# Reading a Binder Interface, One Mutation at a Time: The Rrf2 Family Regulator of Shewanella psychromarinicola

The target is an Rrf2 family transcriptional regulator from *Shewanella psychromarinicola*, and the binder is a small designed protein.

Target sequence: MRMTSFTDYSLRTLMYLASLPEGQLSSVKEVSQLYGISQNNMTKVVHKLAQHGYIQTLRGKGGGIRLAMSPDTIRIGTIVTLFEKTMDGVDCLSSGCVLQPACKLKLAIIKAMDNFICTLNEFTLADMVVNKQEISYLLQLETAETE

Starting binder sequence: SRNAEIIRAAREEAERIAASGEPGKHQYRLTRIRNSLIDLEDLSEEEARAAVAIMKLLIKLSPLLREEFLGLGKHFARENLGEKSAEEAIRLLQ

A model of the two together, with the target as the first chain:
Amino acid sequence: MRMTSFTDYSLRTLMYLASLPEGQLSSVKEVSQLYGISQNNMTKVVHKLAQHGYIQTLRGKGGGIRLAMSPDTIRIGTIVTLFEKTMDGVDCLSSGCVLQPACKLKLAIIKAMDNFICTLNEFTLADMVVNKQEISYLLQLETAETE
Amino acid sequence: SRNAEIIRAAREEAERIAASGEPGKHQYRLTRIRNSLIDLEDLSEEEARAAVAIMKLLIKLSPLLREEFLGLGKHFARENLGEKSAEEAIRLLQ
Repeated sequence: MRMTSFTDYSLRTLMYLASLPEGQLSSVKEVSQLYGISQNNMTKVVHKLAQHGYIQTLRGKGGGIRLAMSPDTIRIGTIVTLFEKTMDGVDCLSSGCVLQPACKLKLAIIKAMDNFICTLNEFTLADMVVNKQEISYLLQLETAETE
Repeated sequence: SRNAEIIRAAREEAERIAASGEPGKHQYRLTRIRNSLIDLEDLSEEEARAAVAIMKLLIKLSPLLREEFLGLGKHFARENLGEKSAEEAIRLLQ
């Protein structure tokens, strides 16, 4: 199984924001530059995360992006499903649904996906950033402050 | 309307999960319901209230995912209802 790049971008963004001091803002530009992700793709990620209430966007001077939920309430499995729309990708043809074997296969795949997502949801974003001071320090070293 | 059909289908799926033996174990199916609703545009006030009601049902089905479904419910209310109506809907969602 191969997750989309957008799933990776989402998790990295959330981990970075969680590594910052509480309430500290970042920006689409900062995260894009940190991870080498195009600003167009990063905008899509930020939009999706904001729609779901994971992050807050603040406009104006002193604005930016920050977490809108406590890291200990953000379940990893729910983030994976934001961009993995085809995980149960068996498309039953609609003509009379005489495809009983295909229906059983789809049910089996859905059951497997339930187990997969339940397993990931045993973990929170907080679990992924338990050493957040060290992670924040390492990430800050990647940020240039030259003139 | 297309919005109404999608919302009805989402509610029916949530009700099917509620009727199952272990509704909290269907976390992938619950996120599929969330995903079917998230991209809806131009919701009427009635449609927005229905979407919020579905989020309340999903919270009941999986308290583990409460904060995520609460967040999306707040989104539907704030984007589609007047300020006072949105605050009332959010209070009832909790």

Every structure and every binding effect described here is computed, not measured in a lab.

## 1. Y28→E

The starting design is the first running best. Its Y28, on helix 2 of the binder, lies against target residues M87, D88, M113, D114 and I117. It also hydrogen-bonds to D88, and its backbone does the same with D114. The mutation trades this large aromatic residue for a smaller, negatively charged one.

Swap in Y28→E and the binder ends up, by prediction, binding about like the running best, which stays as it was. E28 keeps contact only with D114 and I117, and its charge sits near the like charge of D114. Elsewhere, the binder's R32 and N35 pick up new hydrogen bonds to the target, at E84 and T81, which may offset what is lost.

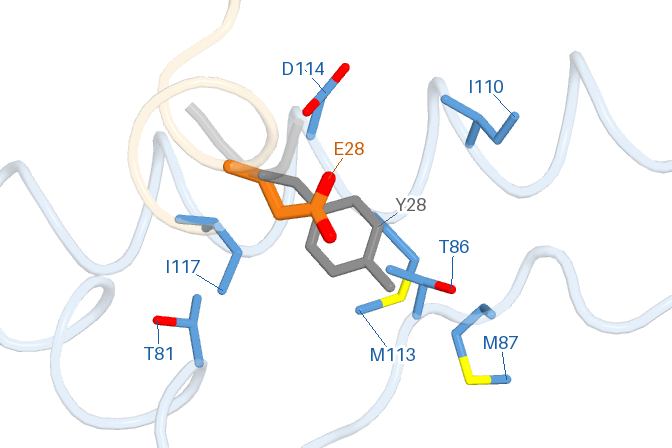
Close-up of Y28→E, with the old side chain in gray, the new one in orange and target residues including M87, D114 and I117 in blue. Only one of the repeated predictions is pictured each time, with dashes for its possible hydrogen bonds; the text follows the consensus of the predictions, so the two can differ.

## 2. K25→R

K25 sits in the loop just before helix 2, at the margin of the interface, with only glancing contact to the target's D114 and C118. The mutation keeps the positive charge but brings a larger side chain.

The likely effect of K25→R is that predicted binding gets neither stronger nor weaker, so the running best is unchanged. R25 does find a hydrogen bond to the target's N115. One extra polar contact at the edge, with the charge unchanged, probably adds little.

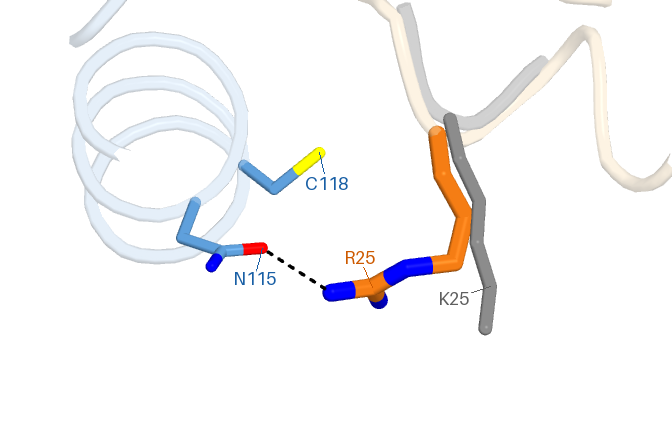
Close-up of K25→R beside target residues N115 and C118.

## 3. Y28→F

Back to position 28, where the running best still has its tyrosine, touching M87, D88, M113, D114 and I117 and hydrogen-bonded to D88. Phenylalanine keeps the aromatic ring and removes only the hydroxyl group.

Following Y28→F, the modelled binder–target complex shows impaired binding, and the mutation is dropped. F28 still rests against M87, M113, D114 and I117, and its backbone still bonds to D114, but contact with D88 is gone. Losing that polar partner is a tempting explanation, yet glutamate lost it too at no predicted cost. The contacts alone don't settle why phenylalanine does worse.

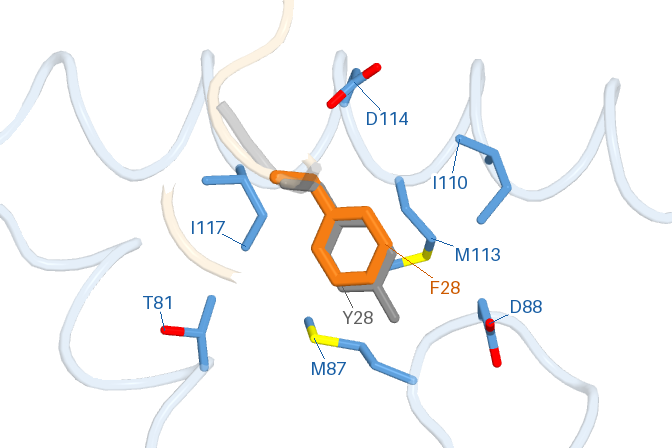
Close-up of Y28→F, with target residues M87, D88, M113, D114 and I117.

## 4. E68→K

E68 is on helix 4 of the binder, where it touches the target's Y54 and T78 and hydrogen-bonds to both. Lysine is also long and polar, but it reverses the charge.

With E68→K, the binder may well bind the target far less avidly, according to the prediction, and the running best keeps its glutamate. The model no longer settles on a reliable placement for the binder, so there are no new contacts to read. The likely reason is the loss of the acidic group that served Y54 and T78.

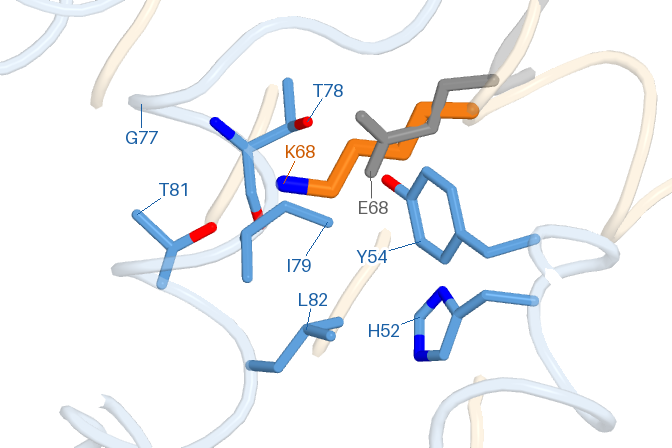
E68→K laid onto the earlier design's pose, near target residues H52, Y54, T78 and T81.

## 5. L64→I

L64, also on helix 4, rests against the target's R75. Isoleucine is just as greasy and has the same number of atoms, but it branches closer to the backbone.

Swap in L64→I and the binder ends up a weaker one by prediction, so leucine stays. I64 still touches R75, and the binder's E68 even gains a hydrogen bond to the backbone of R75. The contact list therefore doesn't explain the drop; the changed side-chain shape is a possible cause.

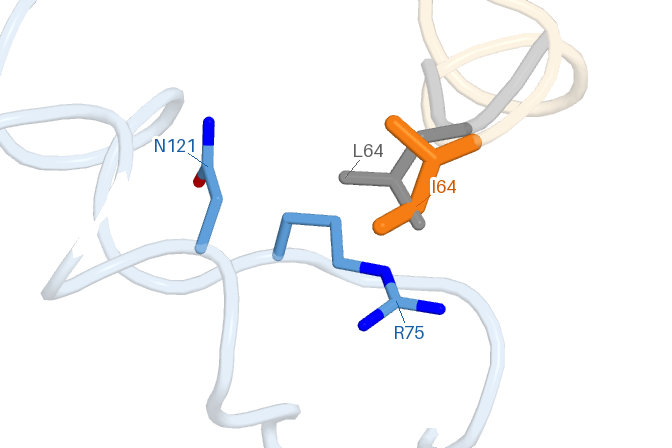
Close-up of L64→I beside target residues R75 and N121.

## 6. Q27→A

Q27 is near the start of helix 2. It lies against the target's C118 and hydrogen-bonds to N121, while its backbone bonds to D114. Alanine strips the side chain down to a single nonpolar carbon.

The likely effect of Q27→A is that predicted binding gets neither stronger nor weaker, and the running best carries on with glutamine. A27 touches I117 and C118 but makes none of the earlier hydrogen bonds. This suggests that the polar link to N121 was worth little, perhaps because a nonpolar residue suits I117 and C118.

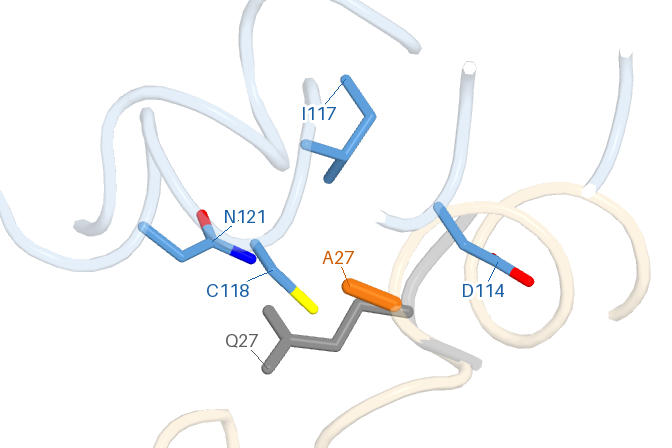
Close-up of Q27→A, with target residues D114, I117, C118 and N121.

## 7. L64→F

Position 64 again, where the running best has the leucine that rests against R75. This time the replacement is a bulky aromatic residue.

Following L64→F, the modelled complex shows impaired binding, and the mutation is not kept. F64 still meets R75, but the binder's E68 loses its hydrogen bond to T78. The larger ring may disturb its surroundings. With isoleucine also predicted to be worse, leucine's particular size and shape seem to matter here.

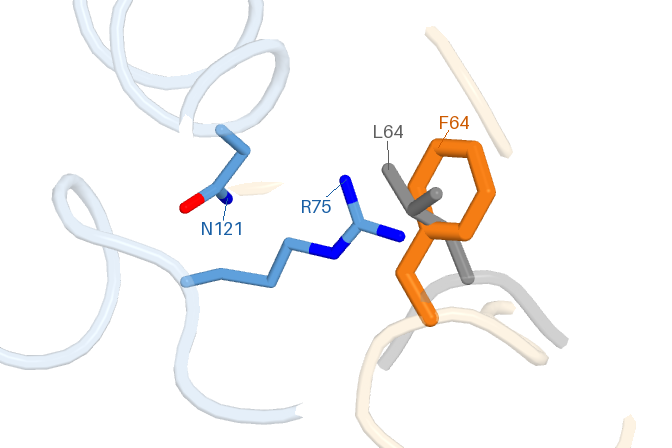
Close-up of L64→F beside target residues R75 and N121.

## 8. Q27→F

The running best still has Q27, with its contact to C118, its hydrogen bond to N121 and its backbone bond to D114. Phenylalanine is nonpolar, as alanine was, but much larger.

With Q27→F, the binder may well bind the target more avidly, the prediction says, and this variant becomes the new running best. F27 keeps the backbone bond to D114 and covers both I117 and C118, giving up N121. Since alanine only held level, the gain probably comes from the extra nonpolar surface. Nearby, R34 shifts its hydrogen bonds from T78 and T81 to H52.

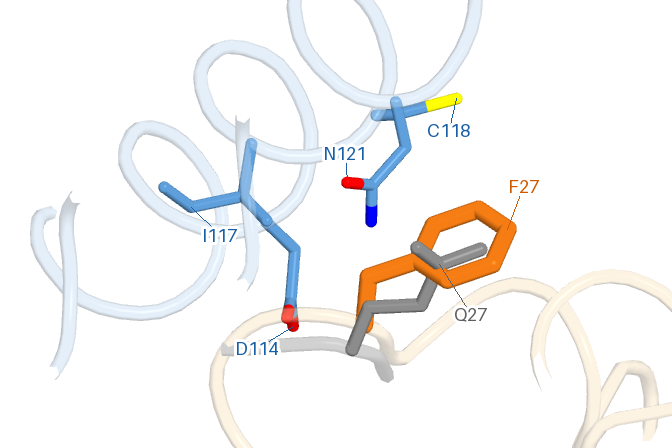
Close-up of Q27→F, with target residues D114, I117, C118 and N121.

## 9. E68→R

From here on, the running best carries F27. Its E68 hydrogen-bonds to Y54, T78 and the backbone of R75, and also touches I74. Arginine brings a positive charge and a larger side chain.

Swap in E68→R and the binder ends up far weaker by prediction; glutamate stays. As with lysine, the model finds no dependable placement for the binder. A positive charge is probably a poor fit where an acid had been serving polar partners, with the target's own R75 close by.

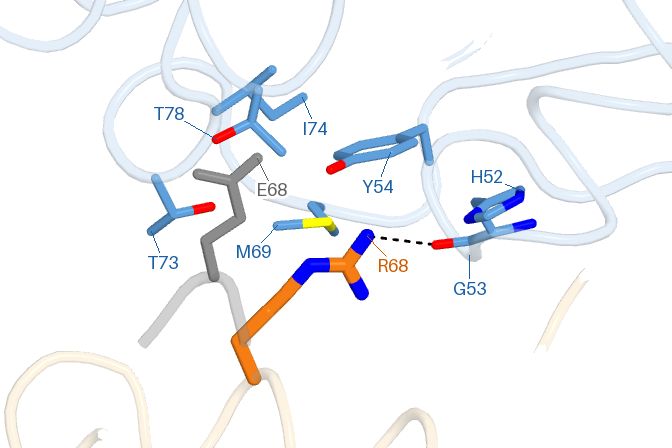
Close-up of E68→R near target residues Y54, T73, I74 and T78.

## 10. L72→H

L72 lies further along helix 4, against the target's G53, Y54 and M69. Histidine keeps some bulk but is polar.

The likely effect of L72→H is that predicted binding gets weaker, so the mutation is set aside. H72 gains a hydrogen bond to Y54 and still touches M69, but it loses G53, and the binder's H75 comes away from H52. The new polar bond apparently doesn't repay the loss of a greasy side chain.

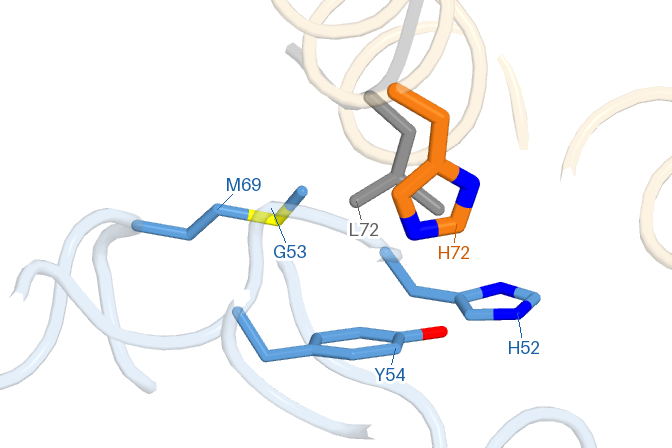
Close-up of L72→H, with target residues H52, G53, Y54 and M69.

## 11. R29→Q

R29, on helix 2, lies along the target's I110 and D114, and its backbone hydrogen-bonds to D114. Glutamine is shorter and gives up the positive charge.

Following R29→Q, the modelled complex shows essentially unchanged binding, and the running best stays put. Q29 keeps all of those contacts and adds a side-chain hydrogen bond to D114. That bond may make up for the lost attraction between opposite charges.

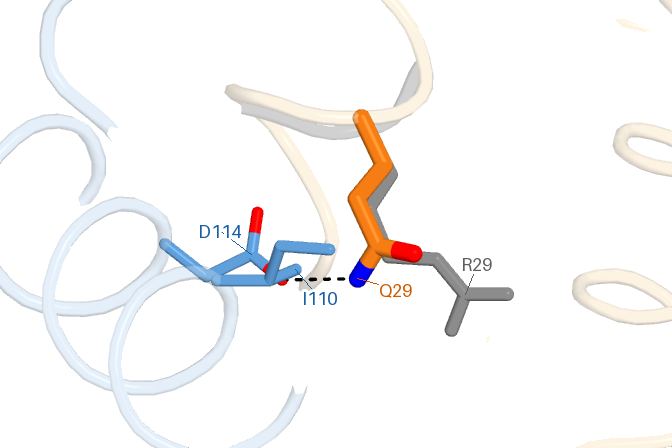
Close-up of R29→Q beside target residues I110 and D114.

## 12. L65→I

L65 is next to L64 on helix 4 and reaches both R75 and T78 of the target. The mutation is again leucine to isoleucine, a change of shape rather than polarity.

With L65→I, the binder may well bind the target less avidly, by prediction, and leucine is retained. I65 still meets R75 but no longer reaches T78, and the binder's Y28 loses its contact with D88. The different branching probably fits this spot less well.

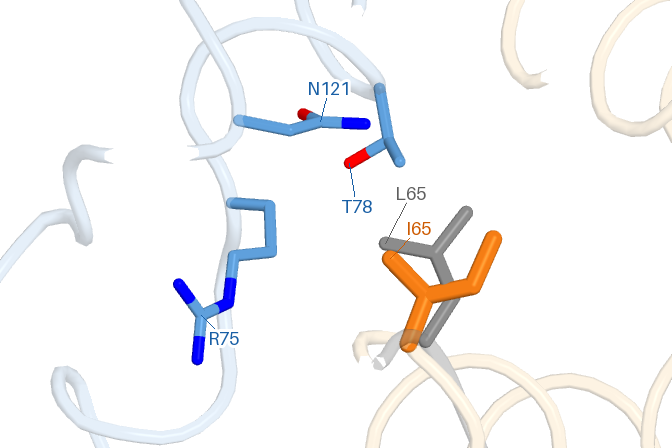
Close-up of L65→I, with target residues R75, T78 and N121.

## 13. E68→H

A third replacement for E68, which in the running best bonds to Y54, T78 and the backbone of R75. Histidine is polar and usually carries little charge, so this is a gentler change than lysine or arginine.

Swap in E68→H and the binder still ends up much weaker by prediction, so the running best is unchanged. H68 stays in touch with Y54 and T78 but makes no hydrogen bonds to the target. What all three replacements share is the loss of the acidic group, which is the likeliest common cause.

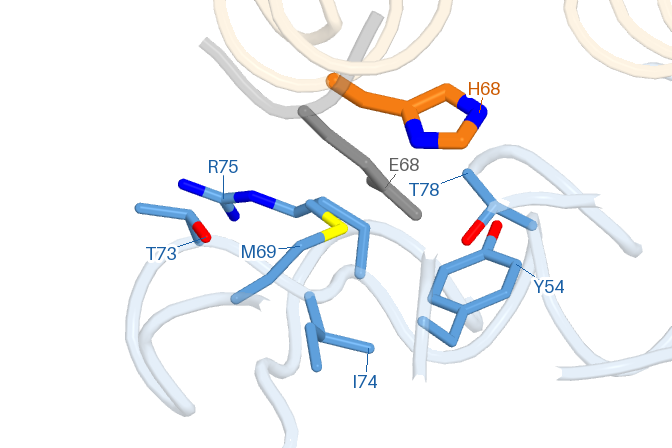
Close-up of E68→H near target residues Y54, I74, R75 and T78.

## 14. R34→M

R34, in the middle of helix 2, hydrogen-bonds to the target's H52 and Y54 in the running best. Methionine is nonpolar and uncharged, and can make neither bond.

The likely effect of R34→M is that predicted binding gets stronger, and this variant becomes the running best, now with both F27 and M34. Yet M34 has no lasting contact with the target, F27 loses I117 and L72 loses G53. The contacts don't account for the gain. One possibility is that burying a charged side chain here was costly.

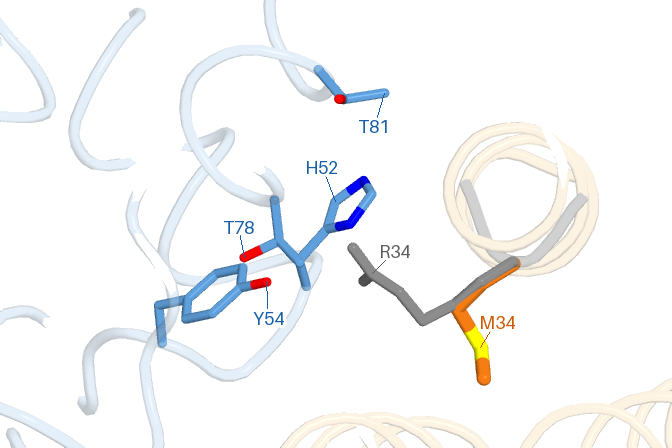
Close-up of R34→M, with target residues H52, Y54, T78 and T81.

## 15. R16→N

R16 is on helix 1 and has no steady contact with the target. Asparagine is smaller and uncharged.

Following R16→N, the modelled complex shows much the same binding, and the mutation isn't carried forward. N16 only grazes the target's L93, while the binder's R32 loses its salt bridge with D88. A small effect is what one would expect from a side chain at the fringe.

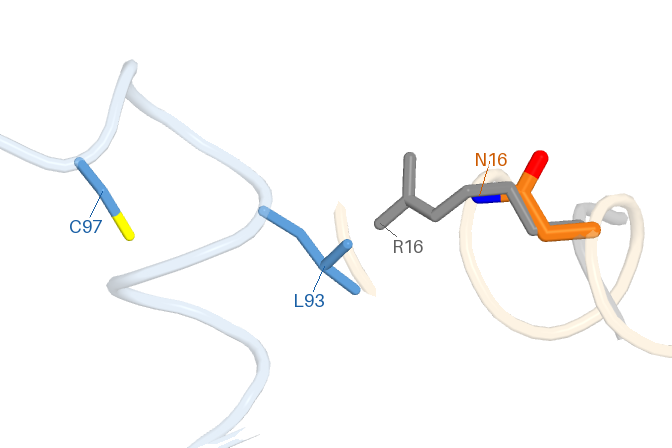
Close-up of R16→N beside target residues L93 and C97.

## 16. I38→N

I38, on helix 2, sits against the target's H52. Asparagine swaps a greasy side chain for a polar one.

With I38→N, the binder may well bind the target just as before, on the model's account, and isoleucine stays. N38 still touches H52, its backbone bonds to Q51, and the binder's N35 reaches L82. These added contacts may balance the lost nonpolar surface.

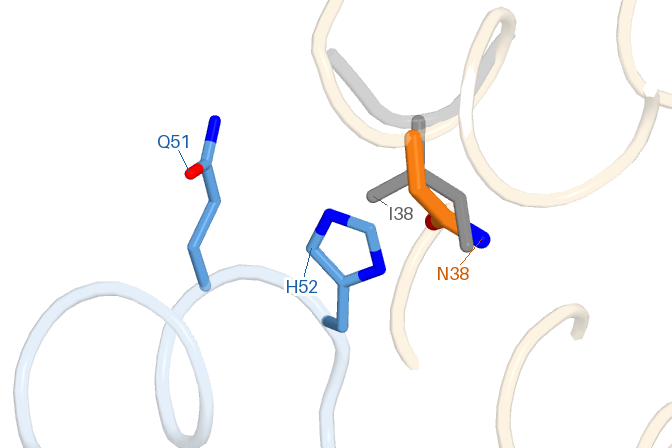
Close-up of I38→N beside target residues Q51 and H52.

## The best design

The overall best is the starting design with Q27→F + R34→M, predicted to bind far better than the start.

Final binder sequence: SRNAEIIRAAREEAERIAASGEPGKHFYRLTRIMNSLIDLEDLSEEEARAAVAIMKLLIKLSPLLREEFLGLGKHFARENLGEKSAEEAIRLLQ

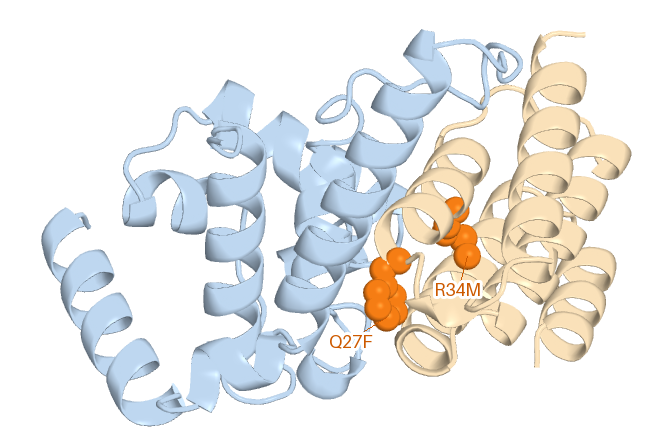
The whole final complex, with the target in pale blue, the binder in pale orange and the changed side chains as orange spheres.

## What this target wants from a binder

The predictions favor an acid at position 68, facing Y54, T78 and the backbone of R75. Lysine, arginine and histidine are all expected to cost a great deal there. Beside it, leucine is favored at 64 and 65, against R75 and T78; even isoleucine is predicted to be worse at either. Position 72 favors a nonpolar side chain near Y54, and histidine's extra hydrogen bond doesn't compensate.

On helix 2, position 27 favors a large nonpolar residue over C118: phenylalanine is predicted to help, where alanine merely matches glutamine. At 34, methionine is favored over arginine, though the reason is unclear. At 28, tyrosine is a sound choice. Glutamate matches it and phenylalanine falls short, so no simple rule about polarity or aromaticity holds there.

Positions 16, 25, 29 and 38 tolerated the single change tried at each, which makes them reasonable places to adjust other properties. D39 and R32, which form salt bridges with the target's K48 and D88 in the final model, were never varied, so their importance remains open.